User: The target is a hypervirulence associated protein TUDOR domain-containing protein from Eurotiales.

Target sequence: MSAERVKDKKGENINEGDHVYTRYRGGSHEGEVEKIVRDQAEADEENVANPPKVIFTDQHGHQVAHNPSTLEKIG

Starting antibody Fv, each chain numbered sequentially: VH: QVQLQESGPGLVKPSETLSLTCTVSGGSIDSDKNQWTWIRQSPGKGLEWIGHIYYSGSTNYNPSLKSRLTISIDTSKTQFSLKLSSVTAADTAIYYCVRLSLLDQGDIWGQGTMVTVSS VL: DIQMTQSPSSLSASVGDRVTITCQASQDVDVFLNWYQQKPGKAPKLLIYDASILQTGVPSRFSGSGSGTDFTFTISSLQPEDIATYFCQHYDTTGEAFGGGTKVEIK

Predicted starting complex, target first:
Amino acid sequence: MSAERVKDKKGENINEGDHVYTRYRGGSHEGEVEKIVRDQAEADEENVANPPKVIFTDQHGHQVAHNPSTLEKIG
Amino acid sequence: QVQLQESGPGLVKPSETLSLTCTVSGGSIDSDKNQWTWIRQSPGKGLEWIGHIYYSGSTNYNPSLKSRLTISIDTSKTQFSLKLSSVTAADTAIYYCVRLSLLDQGDIWGQGTMVTVSS
Amino acid sequence: DIQMTQSPSSLSASVGDRVTITCQASQDVDVFLNWYQQKPGKAPKLLIYDASILQTGVPSRFSGSGSGTDFTFTISSLQPEDIATYFCQHYDTTGEAFGGGTKVEIK
Repeated sequence: MSAERVKDKKGENINEGDHVYTRYRGGSHEGEVEKIVRDQAEADEENVANPPKVIFTDQHGHQVAHNPSTLEKIG
Repeated sequence: QVQLQESGPGLVKPSETLSLTCTVSGGSIDSDKNQWTWIRQSPGKGLEWIGHIYYSGSTNYNPSLKSRLTISIDTSKTQFSLKLSSVTAADTAIYYCVRLSLLDQGDIWGQGTMVTVSS
Repeated sequence: DIQMTQSPSSLSASVGDRVTITCQASQDVDVFLNWYQQKPGKAPKLLIYDASILQTGVPSRFSGSGSGTDFTFTISSLQPEDIATYFCQHYDTTGEAFGGGTKVEIK
């Protein structure tokens, strides 16, 4: 069963290991994609809400979850 | 079931320091998955973000308040706090503590506490 | 500082009416804009984040749209429990700011 592709704000595919960036409160978050959450079952498992979500650890060591459409793939 | 409650004096004299504590119950404060936040609301300025602190102790402050502002966290008491020095009547507001989730689990607001700055 | 201009400041409508509220940012804020509801005597409640994404548990009659500088919040069919003040709020690398609010009343 193929996974549904999630896309960044520019329409580029996001995959695990990609480097992503977004604005956020107090600055920005960027890091390497750890998990792509595509449905509610995965969201429950990962303790996030409103799939789809992209989970990564930001440059300050905080685990964050963001909508794919707010992310910019930069690596 | 996580609940936040503000506490502190409701009346503060001009030029003194406003000091508030937010007590977190029904959950822990000991992970870097949240921004522990202060927001205030006044008739003159409406809603205004004050700043937030992470479990690690890192902070971000509203630039307009930064020179007078300290936000602290005490994980052993499951509390975080606000100190705002040299207050004026412009600091009169309802002060809210808020848990903002970094994992998009929504926000949790305290009930708010009214602080009046009066000479 | 980015200024948020919210309109109207108040409105009165009948149950079932479509209600539209707008926010305009003085600078491009991309999609980093939220909408809050505040009922009398209560703390604000997040309804919509990232311009258009409905928070969990929020009724589907609420929606948001826009990007850049112009944003719209819509209640498709106003209900009595929607009496509240509604606020937009942007956030970015320099901070956060709220709009002045729109008080919604039922005729």

Advisor: Every structure and outcome here is computed, with nothing measured in a lab.

User: The first trial is heavy-chain N60E, where N60 rests against target G26. True or false: predicted binding falls below that of the starting design.

Advisor: False; it is about the same. E60 still meets G26, so the added charge seems to matter little. The starting design remains the current lead.

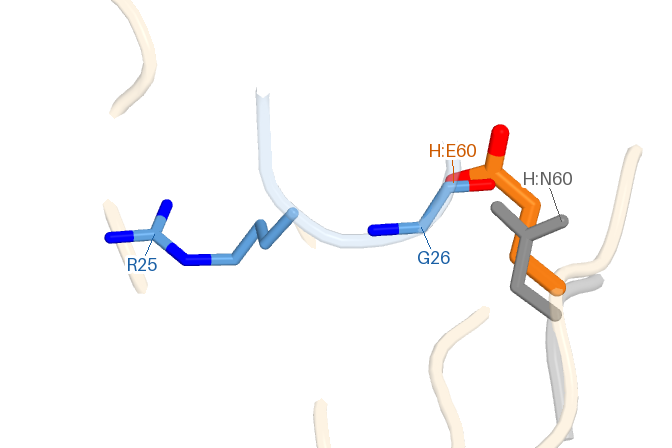
Heavy-chain N60E near target R25 and G26, with the old side chain gray, the new one orange and target residues blue. Here and below, any dashes link polar atoms that lie close in one sampled model; the description keeps to bonds found in a majority of the models.

User: Take heavy-chain S58I+N60H+L103M+D104N. S58 has no steady contact, N60 meets target G26, L103 lies against target V48, Q63, V64 and A65, and D104 forms a salt bridge with target K53. Would this likely compromise the hold?

Advisor: Unlikely; the predicted hold tightens, making this the current lead. I58 reaches target H60 and H62, H60 keeps target G26, M103 adds target I55, and N104 trades the salt bridge for packing on V48. Heavy-chain Y54 gains a hydrogen bond to target H29. Broader nonpolar contact may help, though no change is isolated.

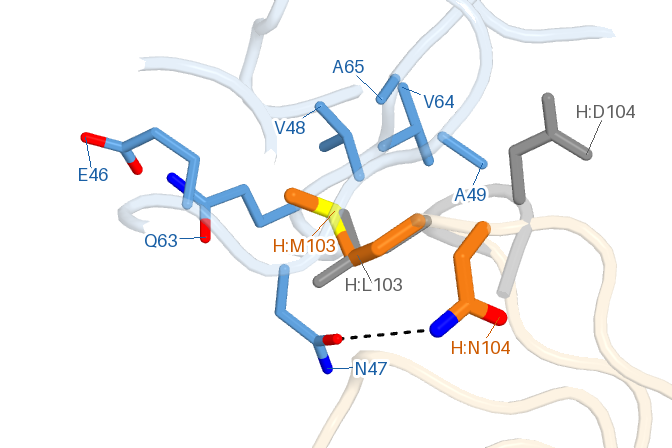
Heavy-chain L103M+D104N near target V48, Q63, V64 and A65.

User: Is heavy-chain M103L with light-chain Y91D+E96Y a predicted improvement or regression? M103 covers the target's V48 and V64 patch, Y91 touches target Y24 and R25, and E96 pairs with R25's charge.

Advisor: A large regression, with no reliable pose. Losing both the ring and the acid beside R25 may be responsible.

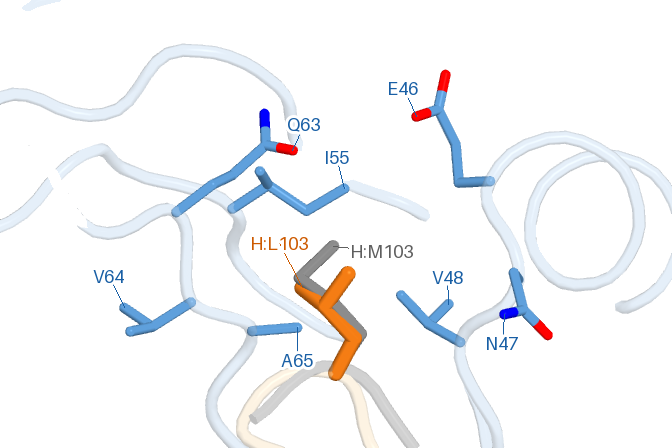
Heavy-chain M103L, overlaid on the earlier pose, near target V48, I55 and V64.

User: Consider heavy-chain L100G+Q105I with light-chain F32K+T93D. On the target, L100 touches R25, Q105 grazes Y24 and A65, F32 meets R23 and T70, and T93 meets R23 and G27. Is this predicted to bind less well?

Advisor: Yes, far less well, and its placement is uncertain. Glycine removes packing and lysine could repel R23, but the effects cannot be separated.

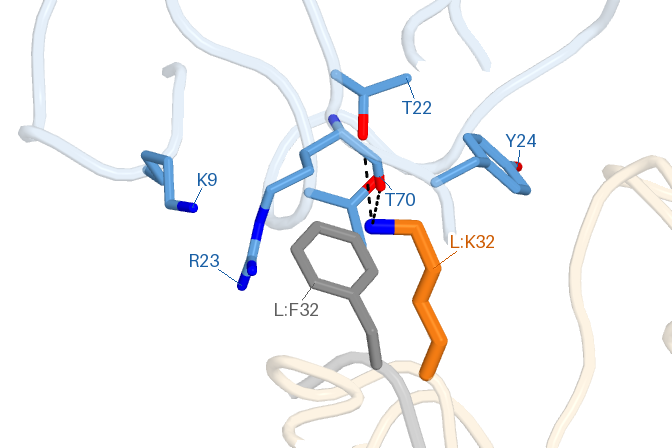
Light-chain F32K near target R23 and T70.

User: Heavy-chain D107 has no steady target contact. How does predicted binding shift, if at all, with D107E?

Advisor: Downward. The longer acid forms a salt bridge with target R25, but heavy-chain W49, Y54 and I58 lose contacts with target G26, H29 and H62, respectively. The new pairing may pull the interface out of alignment.

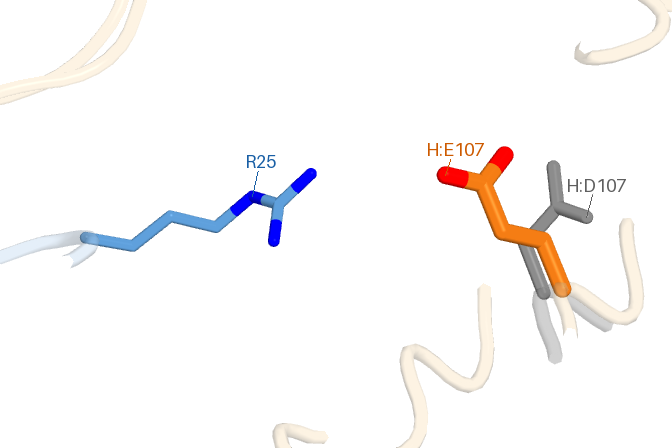
Heavy-chain D107E near target R25.

User: Heavy-chain Q35 sits against target Y24. True or false: Q35R is predicted to bind less well than the current lead.

Advisor: True, by a wide margin, and no dependable pose emerges. A long, positive side chain probably fits poorly so near target R25.

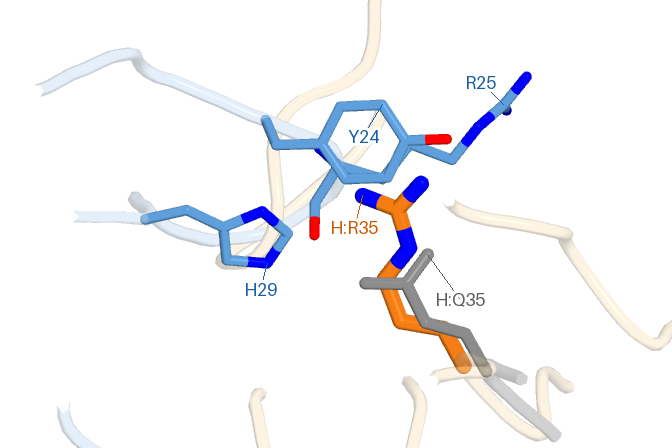
Heavy-chain Q35R, overlaid on the earlier pose, near target Y24, R25 and H29.

User: Would heavy-chain Y54I with light-chain N34Y+D50F likely compromise the hold? Y54 bonds to target H29 and leans on target H62, N34 brushes target R25, and D50 meets target T70.

Advisor: Yes, severely in the prediction, which finds no settled arrangement. Isoleucine cannot supply tyrosine's hydrogen bond, and the new rings may crowd the interface.

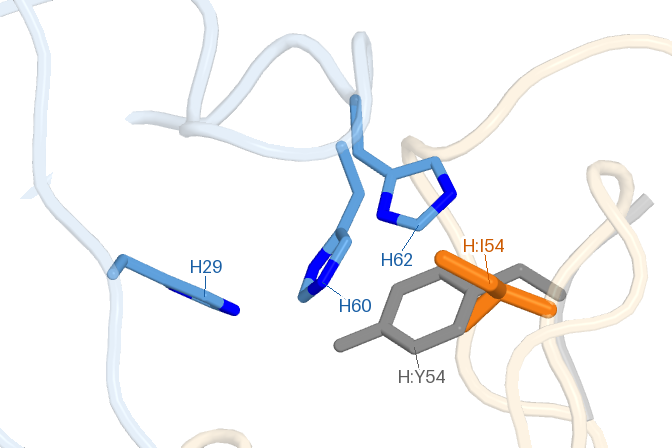
Heavy-chain Y54I, overlaid on the earlier pose, near target H29, H60 and H62.

User: Next is heavy-chain M103T with light-chain D30W+V31Q. M103 covers the target's V48 and V64 patch, D30 forms a salt bridge with target K9, and V31 skims target T70. Improvement or regression?

Advisor: A large predicted regression, without a trustworthy pose. Threonine is probably too short for that patch, and tryptophan cannot complement K9's charge; either could contribute.

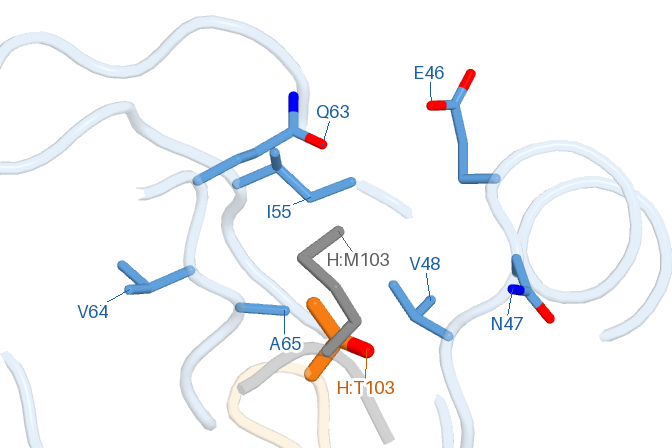
Heavy-chain M103T near target V48, I55 and V64.

User: Is heavy-chain D32N+S101N with light-chain T93D expected to bind less well? D32 touches target H62, S101 grazes target Y24, and T93 meets target R23 and G27.

Advisor: No, it is predicted to bind far better and becomes the current lead. N32 hydrogen-bonds to the backbone of target G61 and pairs backbone to backbone with target Q63. N101 has no steady contact, and D93 only brushes the target around R23 and G27. Heavy-chain H52 gains a bond to target R25's backbone. These backbone bonds plausibly explain the gain, though credit belongs to the set.

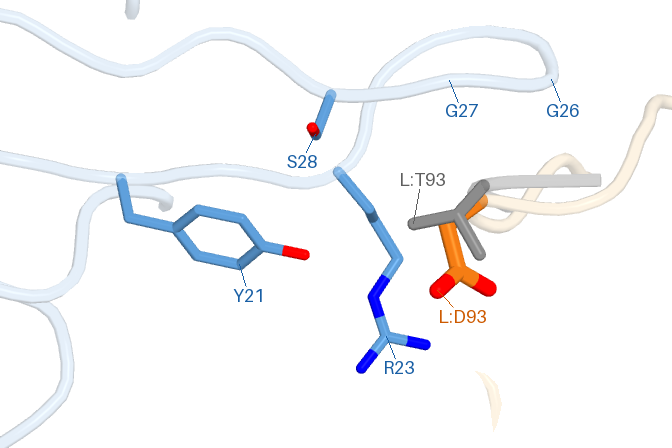
Light-chain T93D near target Y21, R23, G26 and G27.

User: How does predicted binding shift with heavy-chain N32K and light-chain Y91L+D93V? N32 holds target G61 and Q63, Y91 spans target R23, Y24 and R25, and D93 lightly meets R23 and its neighbors.

Advisor: Sharply downward. K32 keeps Q63 but loses G61, L91 retains only R25, and V93 packs against R23. Heavy-chain H52 also loses its backbone bond. Lysine and leucine seem poor substitutes for the short amide and broad ring.

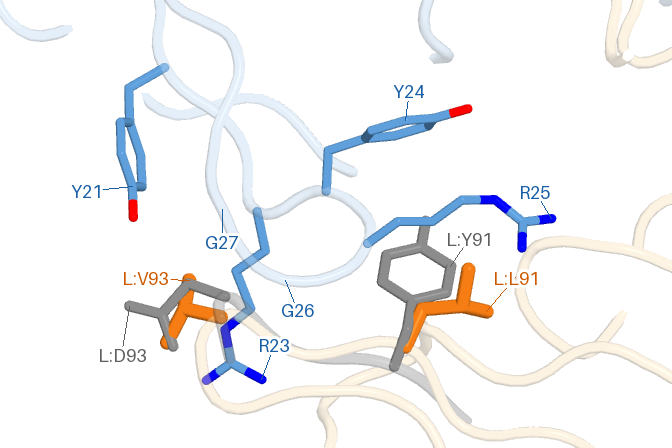
Light-chain Y91L+D93V near target R23, Y24 and R25.

User: Consider heavy-chain N32S+I58S+N104Y with light-chain T94H. On the target, N32 bonds to G61 and Q63, I58 covers H60 and H62, N104 touches V48, and T94 grazes G26. True or false: predicted binding weakens.

Advisor: True, greatly. S32 merely touches H62, S58 barely reaches H60, and H94 has no steady contact. Y104 adds target A49, apparently too little to offset what the small serines give up.

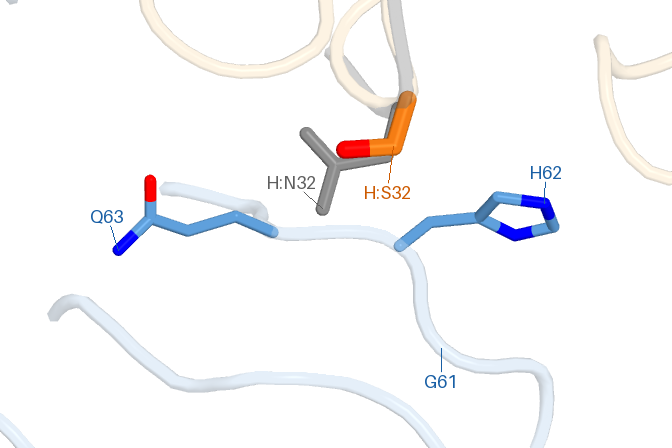
Heavy-chain N32S near target G61, H62 and Q63.

User: In the current lead, heavy-chain Q35 only skims target Y24 and R25. Would Q35R likely compromise the hold here?

Advisor: Yes, the predicted loss is large. R35 finds no steady partner, while heavy-chain H52, Y54 and S56 lose hydrogen bonds to target R25, H29 and H62, respectively. Arginine's bulk or charge probably displaces them.

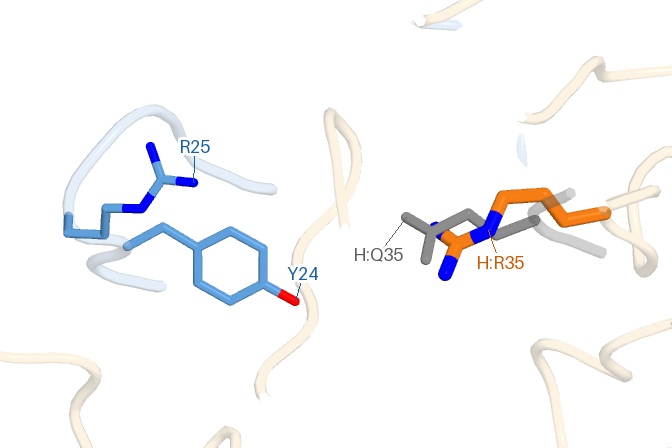
Heavy-chain Q35R near target Y24 and R25.

User: Is heavy-chain N32D+Y54L+I58S+M103L an improvement or a regression? N32 bonds to target G61 and Q63, Y54 to target H29, I58 covers target H60 and H62, and M103 covers the V48 and V64 patch.

Advisor: A steep predicted regression, with the pose unresolved. Positions 32, 58 and 103 revert to residues the starting design tolerated, which casts suspicion on Y54L without isolating it.

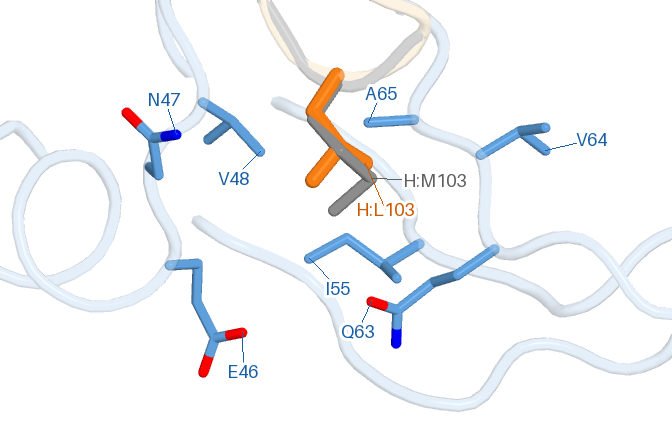
Heavy-chain M103L near target V48, I55 and V64.

User: Light-chain V31 just reaches target T70. Is V31I predicted to bind less well?

Advisor: No, better, and it becomes the current lead. I31 packs against target S69 and T70, so the extra carbon probably fills a small gap. Heavy-chain Q105 also swaps its hydrogen bond with target Y24 for bonds to K53 and A65's backbone.

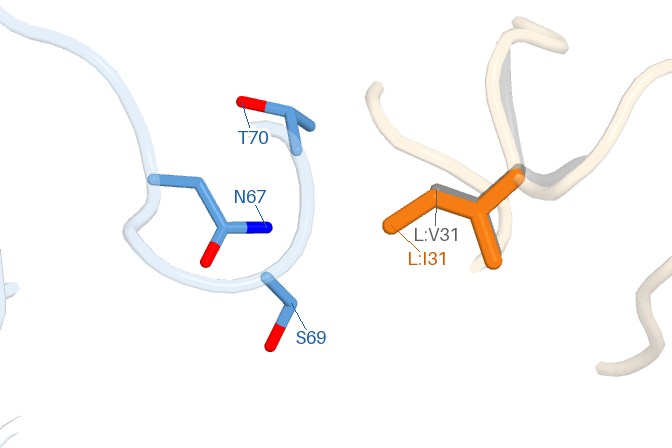
Light-chain V31I near target N67, S69 and T70.

User: How does predicted binding shift with heavy-chain H60N and light-chain F32H+D93T+E96D? On the target, G26 and G27 meet heavy-chain H60, R23 and T70 meet F32, G27's backbone bonds to D93, and R25 pairs with E96.

Advisor: Far downward. H32, T93 and D96 keep their predecessors' contacts, but N60 loses G27, and heavy-chain H52 and L100 lose their bond and packing, respectively, with R25. The shorter acid may reposition R25, though the contacts don't clearly explain so large a drop.

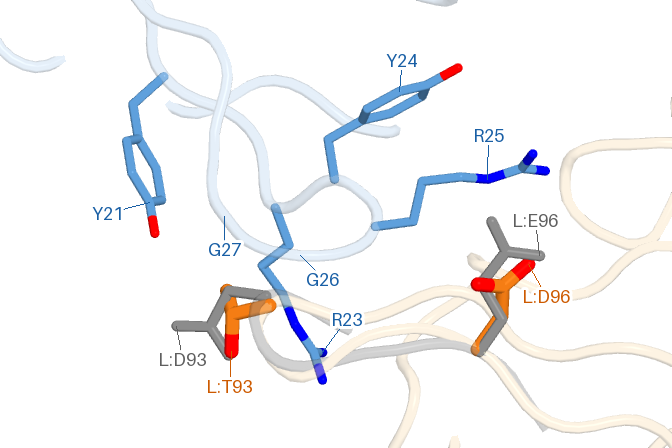
Light-chain D93T+E96D near target R23, R25, G26 and G27.

User: Heavy-chain I58 lies against target H60 and H62. True or false: I58V lowers predicted binding.

Advisor: False; it performs on par, and the current lead stays. V58 touches both histidines, suggesting a smaller branched side chain suffices.

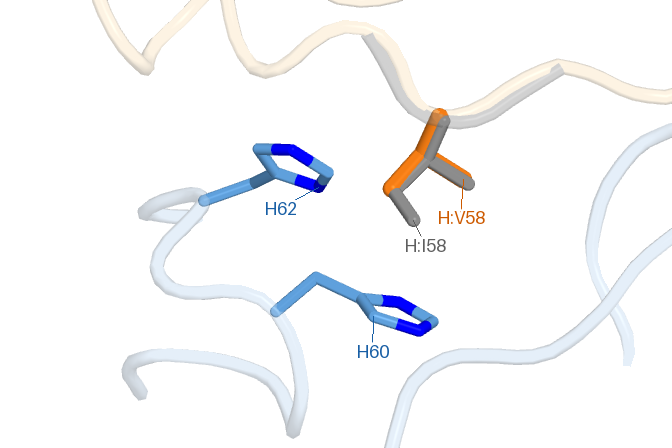
Heavy-chain I58V near target H60 and H62.

User: Heavy-chain H60 rests on target G26 and G27. Would H60L likely compromise the hold?

Advisor: Yes, the predicted hold is far weaker. L60 keeps only G26, heavy-chain W49 loses G26, and heavy-chain S56 and I58 stop packing on target H62. Asparagine and glutamate performed alike here earlier, so this exposed stretch of backbone may prefer a polar neighbor.

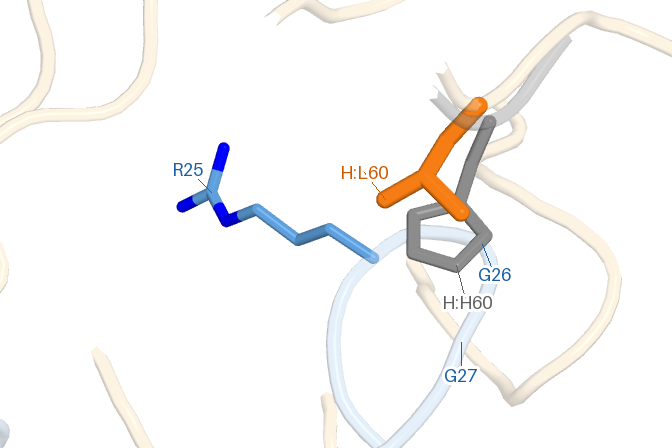
Heavy-chain H60L near target R25, G26 and G27.

User: Which design comes out best overall?

Advisor: The one carrying heavy-chain D32N+S58I+N60H+S101N+L103M+D104N and light-chain V31I+T93D. It has a confident modelled interface and is predicted to bind far better than the start.

Its sequence: VH: QVQLQESGPGLVKPSETLSLTCTVSGGSIDSNKNQWTWIRQSPGKGLEWIGHIYYSGITHYNPSLKSRLTISIDTSKTQFSLKLSSVTAADTAIYYCVRLNLMNQGDIWGQGTMVTVSS VL: DIQMTQSPSSLSASVGDRVTITCQASQDVDIFLNWYQQKPGKAPKLLIYDASILQTGVPSRFSGSGSGTDFTFTISSLQPEDIATYFCQHYDDTGEAFGGGTKVEIK

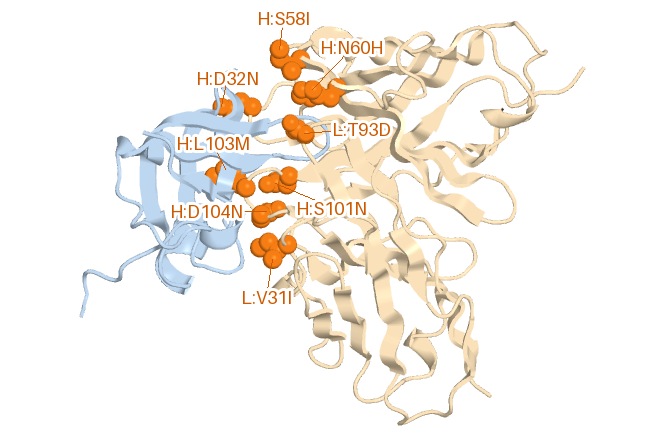
The final complex, with the target pale blue, the binder pale orange and side chains that differ from the start as orange spheres.

User: What does this target want from a binder?

Advisor: The predictions favor enclosing target R25 with light-chain E96 for charge, light-chain Y91 and heavy-chain L100 for packing, and heavy-chain H52 for its backbone. Next door, target G26 and G27 suit a polar residue such as histidine at heavy-chain 60.

Along target H60 to Q63, they favor asparagine at heavy-chain 32, isoleucine or valine at 58, and tyrosine at 54, which also bonds to target H29. The target's V48, I55 and V64 patch takes nonpolar heavy-chain L102 and M103. On the light chain, D30 complements target K9, while I31 and F32 cover target T70. Many of these preferences come from grouped changes and remain tentative.

The predictions most clearly disfavor heavy-chain Q35R, H60L and D107E. Sets removing the rings at heavy-chain 54 or light-chain 91 also fare poorly, and an extra salt bridge appears no bargain when it costs the surrounding fit.